Nanobody mutants against glutaredoxin from a Rickettsiales bacterium

Target, glutaredoxin: MKKISIFTSLICPYCTTAKKVLVEQGHDYREIIVDGDQNSKNIMIKKSGGRKTVPQIFIDDFHIGGCEDLINAVNTGFFDKKINEK

Starting design, a nanobody numbered sequentially along its chain: EVQLVESGGGQVETGGSLRLSCQASGSTSSILPMAWFRQRPGKEREFVATITISNGRTTYGSSVKGRFTISRDNAKSTVYLQMNSLKPEDTAVYYCYARDLFNPSWGQGTQVTVSS

Backbone model:
């Protein structure tokens, strides 16, 4: 089963929106809060190929992107394609 | 709805210590992280410390690391901020923060004033 993770900050309206989108689509996810956690922030930056902002959403190791990227992926069917691969 | 009440603020001299408390009440069963933020005069609210409820993991803002310690008493639904080696730059209103899945809650704040 593929695992969804999202890197967030505590005060982050886009993070709230992204989490609501995941819930509305019926998906569980693991939230990784980067506030005061440089190690988690560095992992986010490395896994995203350099993105320093939150949120960042992943399906296993595949980078979906930020909030806008997630919404686009859901609306186009790309998110469902990726979660259901293999 | 979660309600948060901070206490323990006050005036203290440079080098002194204070312990802030934040008691959560109401619908507390779904709270995940709790945190402290502060707003210094003329500045935006900034992150101070957080503790996760599930495993007690703590993280700190760089300006307070090594001087402040966040802790929790699970039985009392209370989070503490032990502030040591206080500096005038720590003068601020300190806010308790809690979040259930989506919905943030803020305390009304407690003033900490550190005199020279």
């Amino acid at each position: 089963m593929k695992k969804i993770s999202i890197f967030t900050s505590l005060i982050c309206p886009y993070c709230t929106t992204a989490k609501k989108v995941l819930v509305e689509q019926g998906h569980d996810y693991r939230e990784i809060i980067v506030d005061g956690d440089q190690n988690s922030k560095n992992i986010m930056i490395k896994k995203s190929g350099g993105r320093k902002t939150v949120p960042q959403i992943f399906i296993d190791d595949f980078h979906i992107g930020g909030c806008e990227d997630l919404i686009n992926a859901v609306n186009t069917g790309f998110f469902d394609k990726k979660i259901n691969e293999k | 709805e979660v309600q948060l009440v901070e206490s323990g603020g006050g005036q203290v001299e440079t080098g002194g210590s204070l312990r802030l408390s934040c008691q959560a009440s109401g619908s507390t069963s779904s709270i995940l992280p709790m945190a402290w933020f502060r707003q210094r005069p003329g500045k935006e609210r900034e992150f101070v410390a957080t503790i996760t409820i599930s495993n007690g993991r703590t993280t700190y803002g760089s300006s307070v690391k090594g001087r402040f310690t966040i802790s929790r008493d699970n039985a009392k639904s209370t989070v503490y901020l032990q502030m040591n080696s206080l500096k005038p730059e720590d003068t601020a209103v300190y806010y308790c923060y809690a979040r259930d899945l989506f919905n943030p809650s803020w305390g009304q704040g407690t003033q900490v004033t550190v005199s020279s």

Every structure and every effect described here is computed, not measured: each effect rests on how a structure prediction model scores the interface.

1. T59M + Y97L changes the starting design, which is the first reference, in CDR2 and CDR3. The double mutant is predicted to bind more weakly, so the reference stays. In the reference, the Thr59 side chain hydrogen-bonds to the backbone of the target's Asp35 and lies against Gly36 and Asp37, while Tyr97 hydrogen-bonds to the backbone of Leu10 and covers that residue. The model finds no reliable placement for the mutant. A likely reason is that Met and Leu are both apolar and cannot replace the side-chain hydrogen bonds, though the two effects cannot be separated.

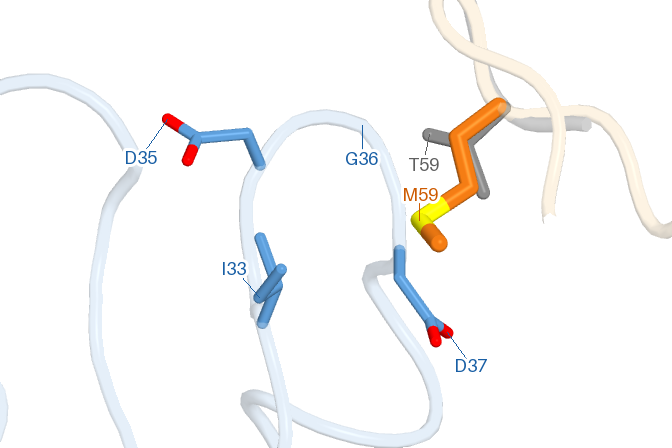
Close-up of T59M, laid onto the earlier design's pose, with the old side chain in gray, the new one in orange and the target's Ile33, Asp35, Gly36 and Asp37 in blue. Dashes in these pictures mark polar contacts in a single prediction; the discussion ignores those that don't recur across predictions.

2. P33S + A35F changes two CDR1 positions of the same reference. The mutant is expected to reduce affinity and is not carried forward. Pro33 sits against the target's Leu10 and Ile33, a greasy pair, whereas Ala35 makes only marginal contact with Leu10. The mutant's own contacts cannot be read, because its modelled pose is uncertain. Ser33 is more polar than these neighbors favor, and Phe35 brings much more bulk into a spot held by a small residue; either could plausibly be at fault.

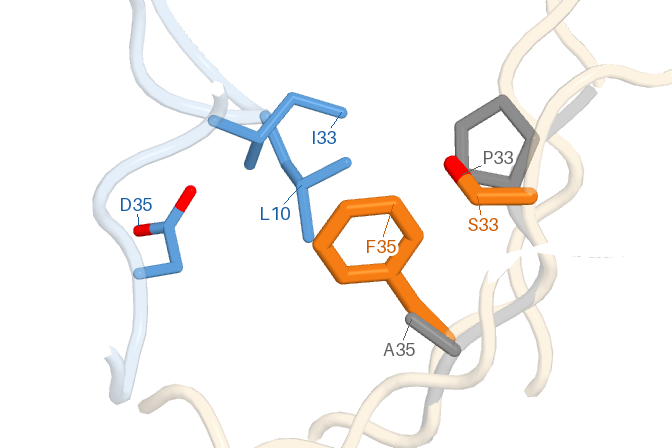
Close-up of P33S and A35F, laid onto the earlier design's pose, with the target's Leu10, Ile33 and Asp35.

3. T59S + R99V pairs a mild change in CDR2 with a drastic one in CDR3. It is predicted to bind more weakly than the reference, which remains the starting design. Thr59 provides the hydrogen bond to the backbone of Asp35 and contacts Gly36 and Asp37. Arg99 forms a salt bridge with the target's Glu31, despite having the like-charged Lys19 nearby. No dependable pose emerges for the mutant. Val99 has no charge to offer Glu31, which probably matters, but the share due to Ser59 is unknown.

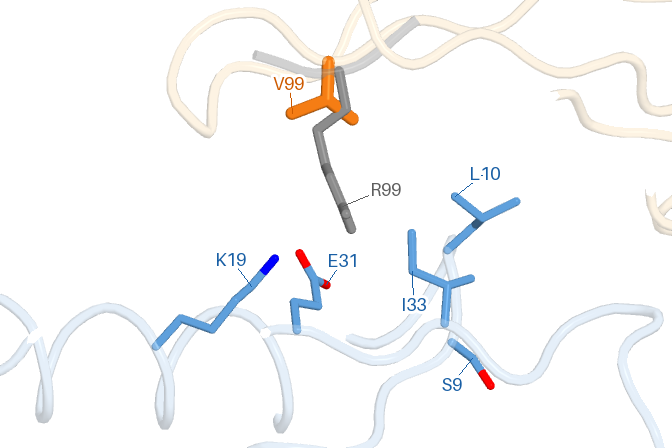
Close-up of R99V, laid onto the earlier design's pose, with the target's Ser9, Leu10, Lys19, Glu31 and Ile33.

4. Y97L + F102Q alters two aromatic residues of CDR3. This mutant, too, is expected to reduce affinity, and the reference is kept. Tyr97 serves Leu10 through both a hydrogen bond to its backbone and apolar contact. Phe102 lies over the target's Lys19, Lys20 and Val23, where its ring can cover Val23 and the carbon chains of the lysines. The model cannot place the mutant with confidence. Leu97 lacks the hydrogen-bonding group and Gln102 lacks the apolar ring, so both changes may contribute.

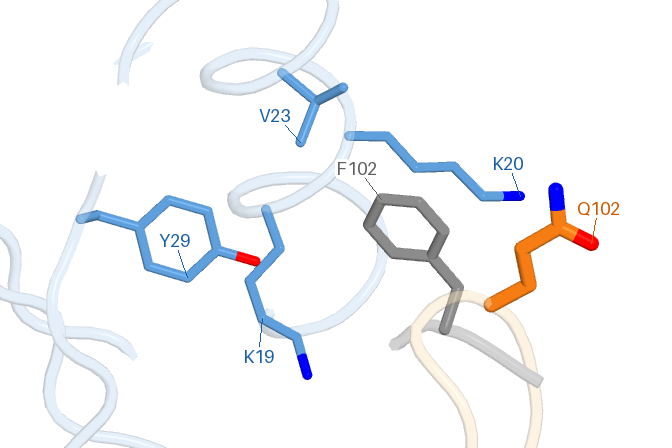
Close-up of F102Q, laid onto the earlier design's pose, with the target's Lys19, Lys20, Val23 and Tyr29.

5. R99E reverses the charge at one CDR3 position. On its own, the mutation is predicted to make the nanobody bind more weakly, and the reference does not change. Arg99 is the salt-bridge partner of the target's Glu31. Although the mutant's pose is too uncertain to show new contacts, an acidic residue facing Glu31 should repel it, and this is the probable reason. The nearby Lys19 might have welcomed a negative charge, but that does not rescue the prediction.

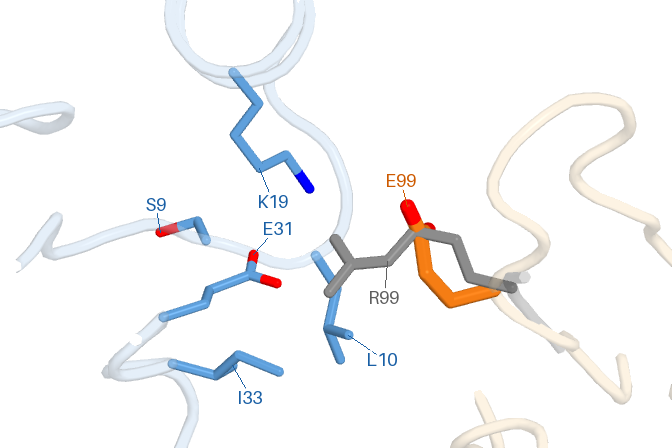
Close-up of R99E, laid onto the earlier design's pose, with the target's Ser9, Leu10, Lys19, Glu31 and Ile33.

6. L101F enlarges a CDR3 side chain while keeping it apolar. The mutant is predicted to bind more weakly, leaving the reference in place. Leu101 has only a slight contact with the target's Lys19 and Tyr29, so little is lost with the old side chain itself. The mutant's interface is not modelled reliably. The larger aromatic ring may simply be hard to accommodate here, but the contacts do not settle the matter.

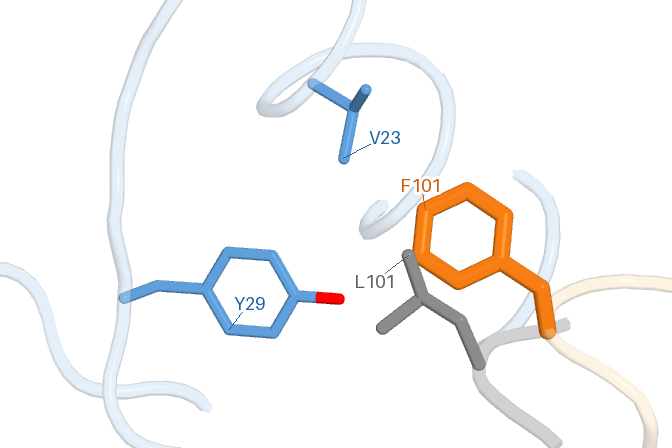
Close-up of L101F, with the target's Val23 and Tyr29.

7. Y97D puts an acidic side chain at the CDR3 position facing Leu10. As a single mutation it is expected to reduce affinity; the reference stands. Tyr97 combines a hydrogen bond to the Leu10 backbone with an aromatic ring against the Leu10 side chain. No trustworthy pose is available for Asp97. Asp is polar enough to hydrogen-bond, but it is small and charged, which makes it a poor cover for a greasy leucine, and that is the likeliest explanation.

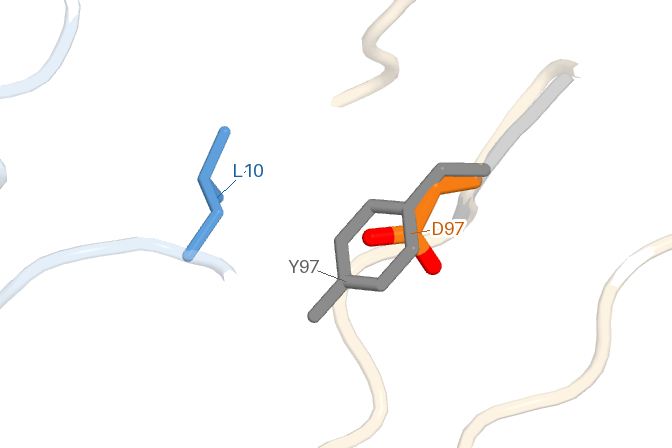
Close-up of Y97D, laid onto the earlier design's pose, with the target's Leu10.

8. A35L + F102L places leucine at one position in CDR1 and another in CDR3. The pair is predicted to bind more weakly than the reference, so neither mutation is kept. Ala35 just grazes the target's Leu10, while Phe102 covers Lys19, Lys20 and Val23. The model gives the mutant no clear pose. Leu102 remains apolar but loses the flat aromatic surface, and Leu35 is bulkier than Ala; which of them does the harm remains open.

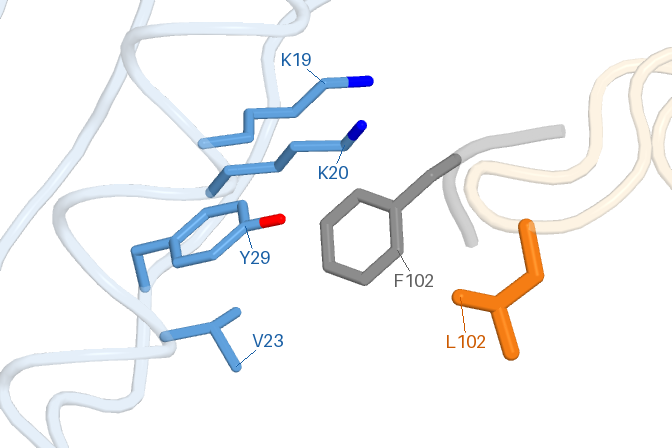
Close-up of F102L, laid onto the earlier design's pose, with the target's Lys19, Lys20, Val23 and Tyr29.

9. Y97S + F102L trims two CDR3 side chains. Affinity is expected to fall, and the reference is unchanged. Tyr97 holds Leu10 by hydrogen bond and apolar contact, and Phe102 spreads over Lys19, Lys20 and Val23. Where the mutant would sit is uncertain. Ser97 keeps a hydroxyl but has almost no apolar surface for Leu10, and Leu102 has no ring. Loss of aromatic cover is thus a reasonable inference for the pair as a whole.

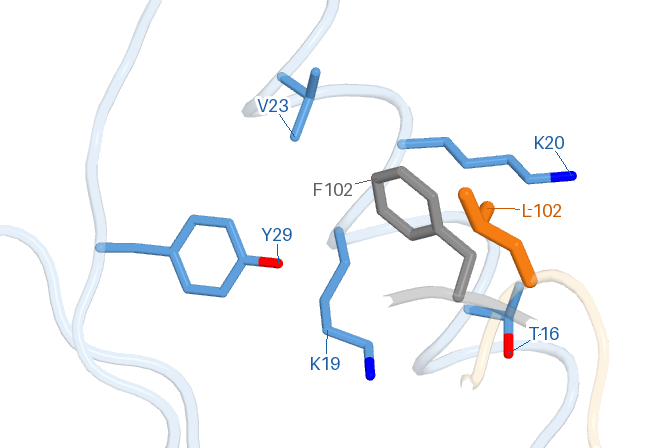
Close-up of F102L, laid onto the earlier design's pose, with the target's Thr16, Lys19, Lys20, Val23 and Tyr29.

10. P33Y + R99S enlarges a CDR1 residue and shortens a CDR3 one. The prediction is weaker binding, and the reference carries on as before. Pro33 contacts the target's Leu10 and Ile33; Arg99 pairs with Glu31 close to Lys19. The model commits to no pose for the mutant. Ser99 is neutral and cannot form a salt bridge with Glu31, which offers a simple reason, though the bulky Tyr33 may also contribute.

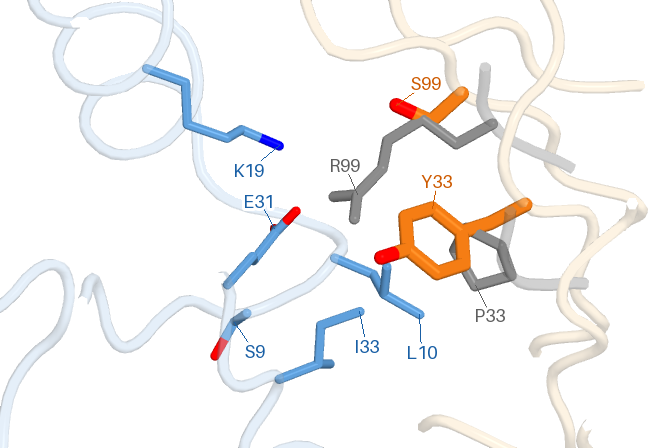
Close-up of P33Y and R99S, with the target's Ser9, Leu10, Lys19, Glu31 and Ile33.

11. T59S + Y97I joins a conservative CDR2 change to the loss of an aromatic residue in CDR3. The mutant is expected to reduce affinity and is set aside. Thr59 hydrogen-bonds to the Asp35 backbone beside Gly36 and Asp37, and Tyr97 does the same for Leu10 while also covering it. The new contacts are unresolved. Ser59 could still hydrogen-bond, whereas Ile97 has no side-chain group to do so; that points toward position 97 without proving it.

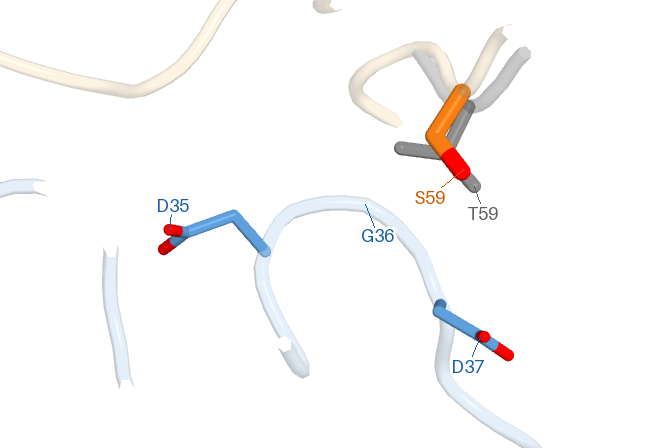
Close-up of T59S, with the target's Asp35, Gly36 and Asp37.

12. R99Q replaces the charged CDR3 side chain with a neutral polar one. Alone, it is predicted to bind more weakly, and the reference is retained. Arg99 makes a salt bridge with the target's Glu31 and has Lys19 close by. The mutant has no well-defined pose. Gln can hydrogen-bond but carries no positive charge, so the result suggests that charge, and not polarity alone, is what suits the surroundings of Glu31.

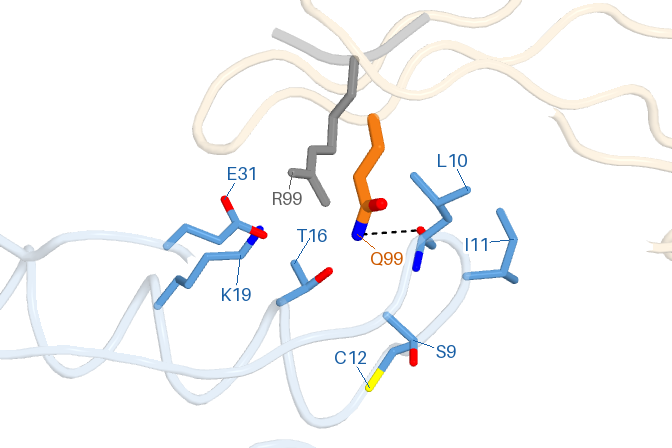
Close-up of R99Q, with the target's Ser9, Leu10, Ile11, Cys12, Thr16, Lys19 and Glu31.

13. D100S swaps an acidic CDR3 residue for a small neutral one. The mutant is predicted to bind far more tightly and becomes the new reference. Neither Asp100 nor Ser100 has a lasting contact with the target, so the contacts do not explain the gain. The mutation removes a negative charge between Arg99 and Leu101, and an indirect effect on the loop is possible, but this is only a guess.

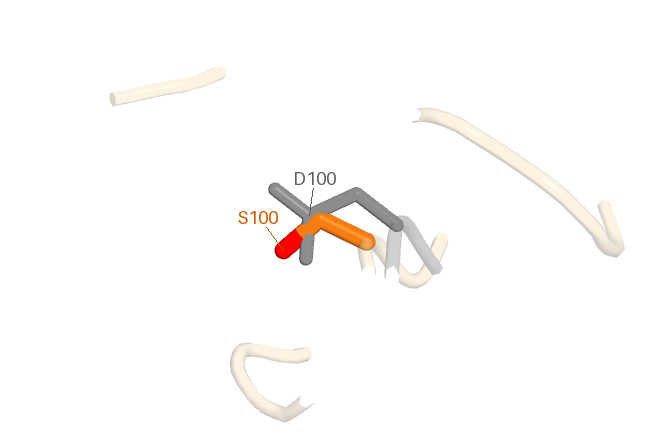
Close-up of D100S, where no target residue is close enough to be drawn.

14. I31F + F102Y, built on the D100S reference, changes one aromatic residue and adds another. It is expected to reduce affinity, so D100S remains the reference. Residue 31, in CDR1, has no steady target contact before or after. Phe102 reaches Thr16, Lys19, Lys20 and Val23 in this reference, but Tyr102 keeps only Lys20. Pro33 also loses Leu10. Several contacts appear elsewhere: Thr50 on Leu10, Tyr97 on Ile11, and a hydrogen bond from Arg99 to the Ser9 backbone. They do not compensate, perhaps because the added hydroxyl disfavors the apolar contact of Phe102.

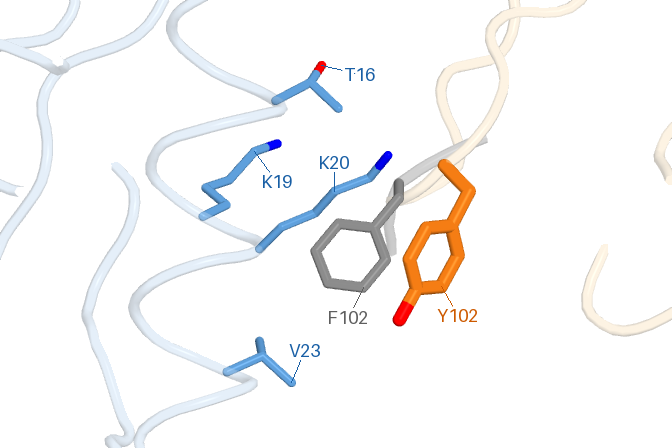
Close-up of F102Y, with the target's Thr16, Lys19, Lys20 and Val23.

15. L32K + L101Q turns two apolar residues, in CDR1 and CDR3, into polar ones. The mutant is predicted to bind far more tightly than D100S and takes over as the reference. Lys32 makes no steady contact, as was true of Leu32. Leu101 has a fleeting contact with Lys19 and Tyr29, while residue 101 as Gln forms a hydrogen bond to Lys19 through its own backbone. Thr50 also gains contact with Leu10. A polar residue may suit this exposed edge better, but the two mutations are not separated.

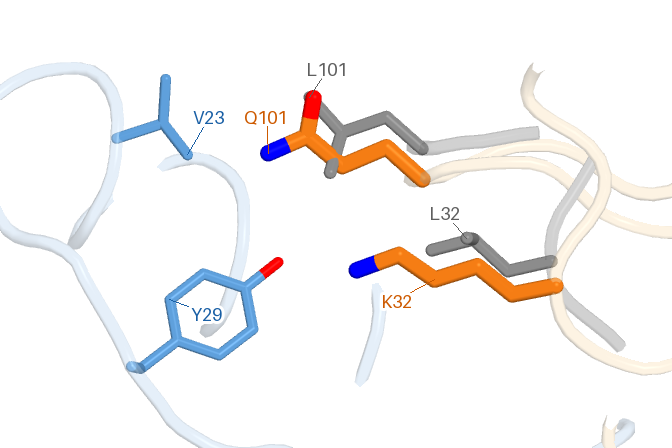
Close-up of L101Q and L32K, with the target's Val23 and Tyr29.

16. R57K + F102K introduces lysine in CDR2 and CDR3 of the new reference. The mutant is expected to reduce affinity by a wide margin, and it is dropped. Arg57 lies against the target's Asp37 and forms a salt bridge with it; Phe102 covers Lys19, Lys20 and Val23. The mutant's pose is not dependable. Lys57 keeps the positive charge that Asp37 calls for, whereas Lys102 faces two target lysines of like charge, so repulsion there is the more plausible cause.

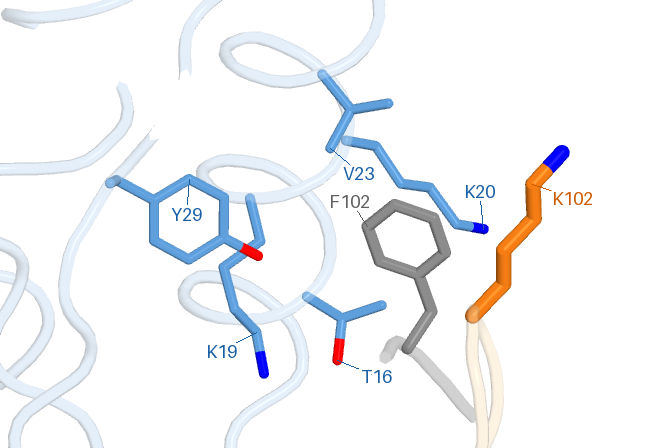
Close-up of F102K, with the target's Thr16, Lys19, Lys20, Val23 and Tyr29.

17. P33V + R57K brings the same CDR2 change together with a new apolar residue in CDR1. This mutant is predicted to bind more tightly, a plain gain, and becomes the reference. Val33 retains contact with the target's Ile33 but gives up Leu10. Lys57 keeps the salt bridge with Asp37 but loses the broader contact that Arg57 had. The listed contacts therefore shrink slightly and do not explain the improvement. What can be said is that the chemistry is preserved: apolar at 33, positive at 57.

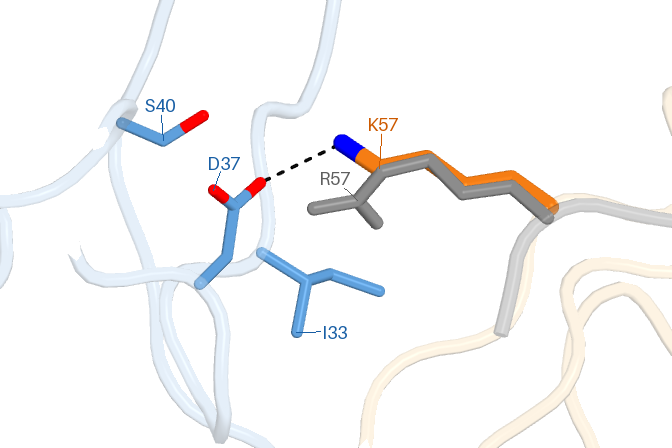
Close-up of R57K, with the target's Ile33, Asp37 and Ser40.

18. Y97W + R99H modifies two CDR3 positions of the updated reference. It is predicted to bind much more weakly, so the reference stays. Trp97 still covers Leu10 and adds Ile11, but the hydrogen bond to the Leu10 backbone is gone. His99 merely brushes Lys19 and has no salt bridge with Glu31. Phe47, in the framework, also loses Gly36. Apolar contact at 97 seems insufficient without the polar contacts, although the two mutations share the blame.

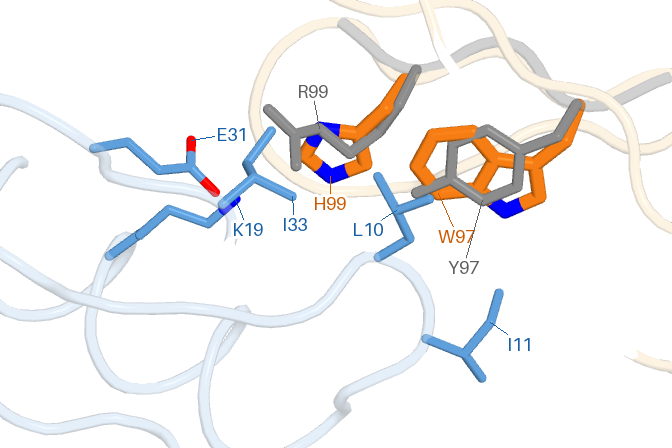
Close-up of R99H and Y97W, with the target's Leu10, Ile11, Lys19, Glu31 and Ile33.

19. Y97A removes nearly the whole side chain at position 97. The single mutation is expected to reduce affinity strongly, and the reference is kept. Ala97 has no steady target contact, so both the hydrogen bond to the Leu10 backbone and the cover over Leu10 vanish, and Phe47 loses Leu10 as well. Arg99 shifts onto Leu10, Phe102 reaches Thr16, and Asn103 hydrogen-bonds to Thr16, but these gains do not make up for the loss. Ala is probably too small and apolar to do Tyr's double job.

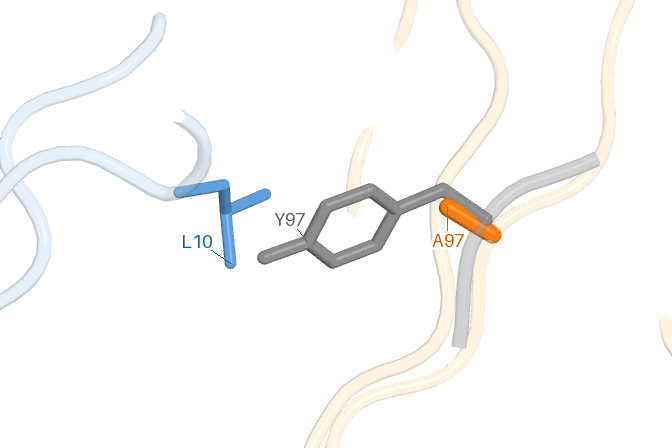
Close-up of Y97A, with the target's Leu10.

The best design overall is the reference set by P33V + R57K, which also carries D100S and L32K + L101Q. It is predicted to bind far more tightly than the starting design.

Final design: EVQLVESGGGQVETGGSLRLSCQASGSTSSIKVMAWFRQRPGKEREFVATITISNGKTTYGSSVKGRFTISRDNAKSTVYLQMNSLKPEDTAVYYCYARSQFNPSWGQGTQVTVSS

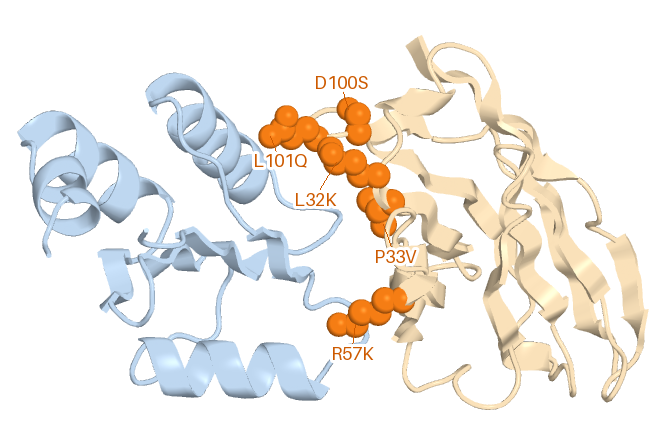
The whole final complex, with the target in pale blue, the binder in pale orange and the side chains that differ from the start as orange spheres.

What this target wants from a binder

The predictions favor a CDR3 that combines aromatic, charged and polar contacts. Position 97 wants Tyr, which both hydrogen-bonds to the backbone of the target's Leu10 and covers its side chain; Asp and Ala fail there as single mutations, and Leu, Ser, Ile and Trp appear only in weaker pairs. Position 99 wants Arg opposite Glu31. Neutral Gln and acidic Glu are each unfavorable alone, so the positive charge seems worth its proximity to Lys19. Position 102 favors Phe over Lys19, Lys20 and Val23; every replacement tried there comes with a second mutation, so the case is consistent but not isolated, and Lys looks especially risky.

Around this core, Ser at 100 is favored over Asp for reasons the contacts do not show. Gln at 101 looks promising and Phe does not, though Gln arrives together with Lys32. In CDR2, a positive residue at 57 suits Asp37, and Thr59 is best left alone, since its replacements were tried only in pairs. In CDR1, a modest apolar residue at 33 suits Ile33, with Val favored in its pairing with Lys57. Phe37, Phe47 and Trp106 in the framework add apolar contact around Leu10 and Ile11, but they are never mutated, so their importance is untested. The main things to avoid are negative charge facing Glu31, positive charge facing the two lysines, and the loss of Tyr97.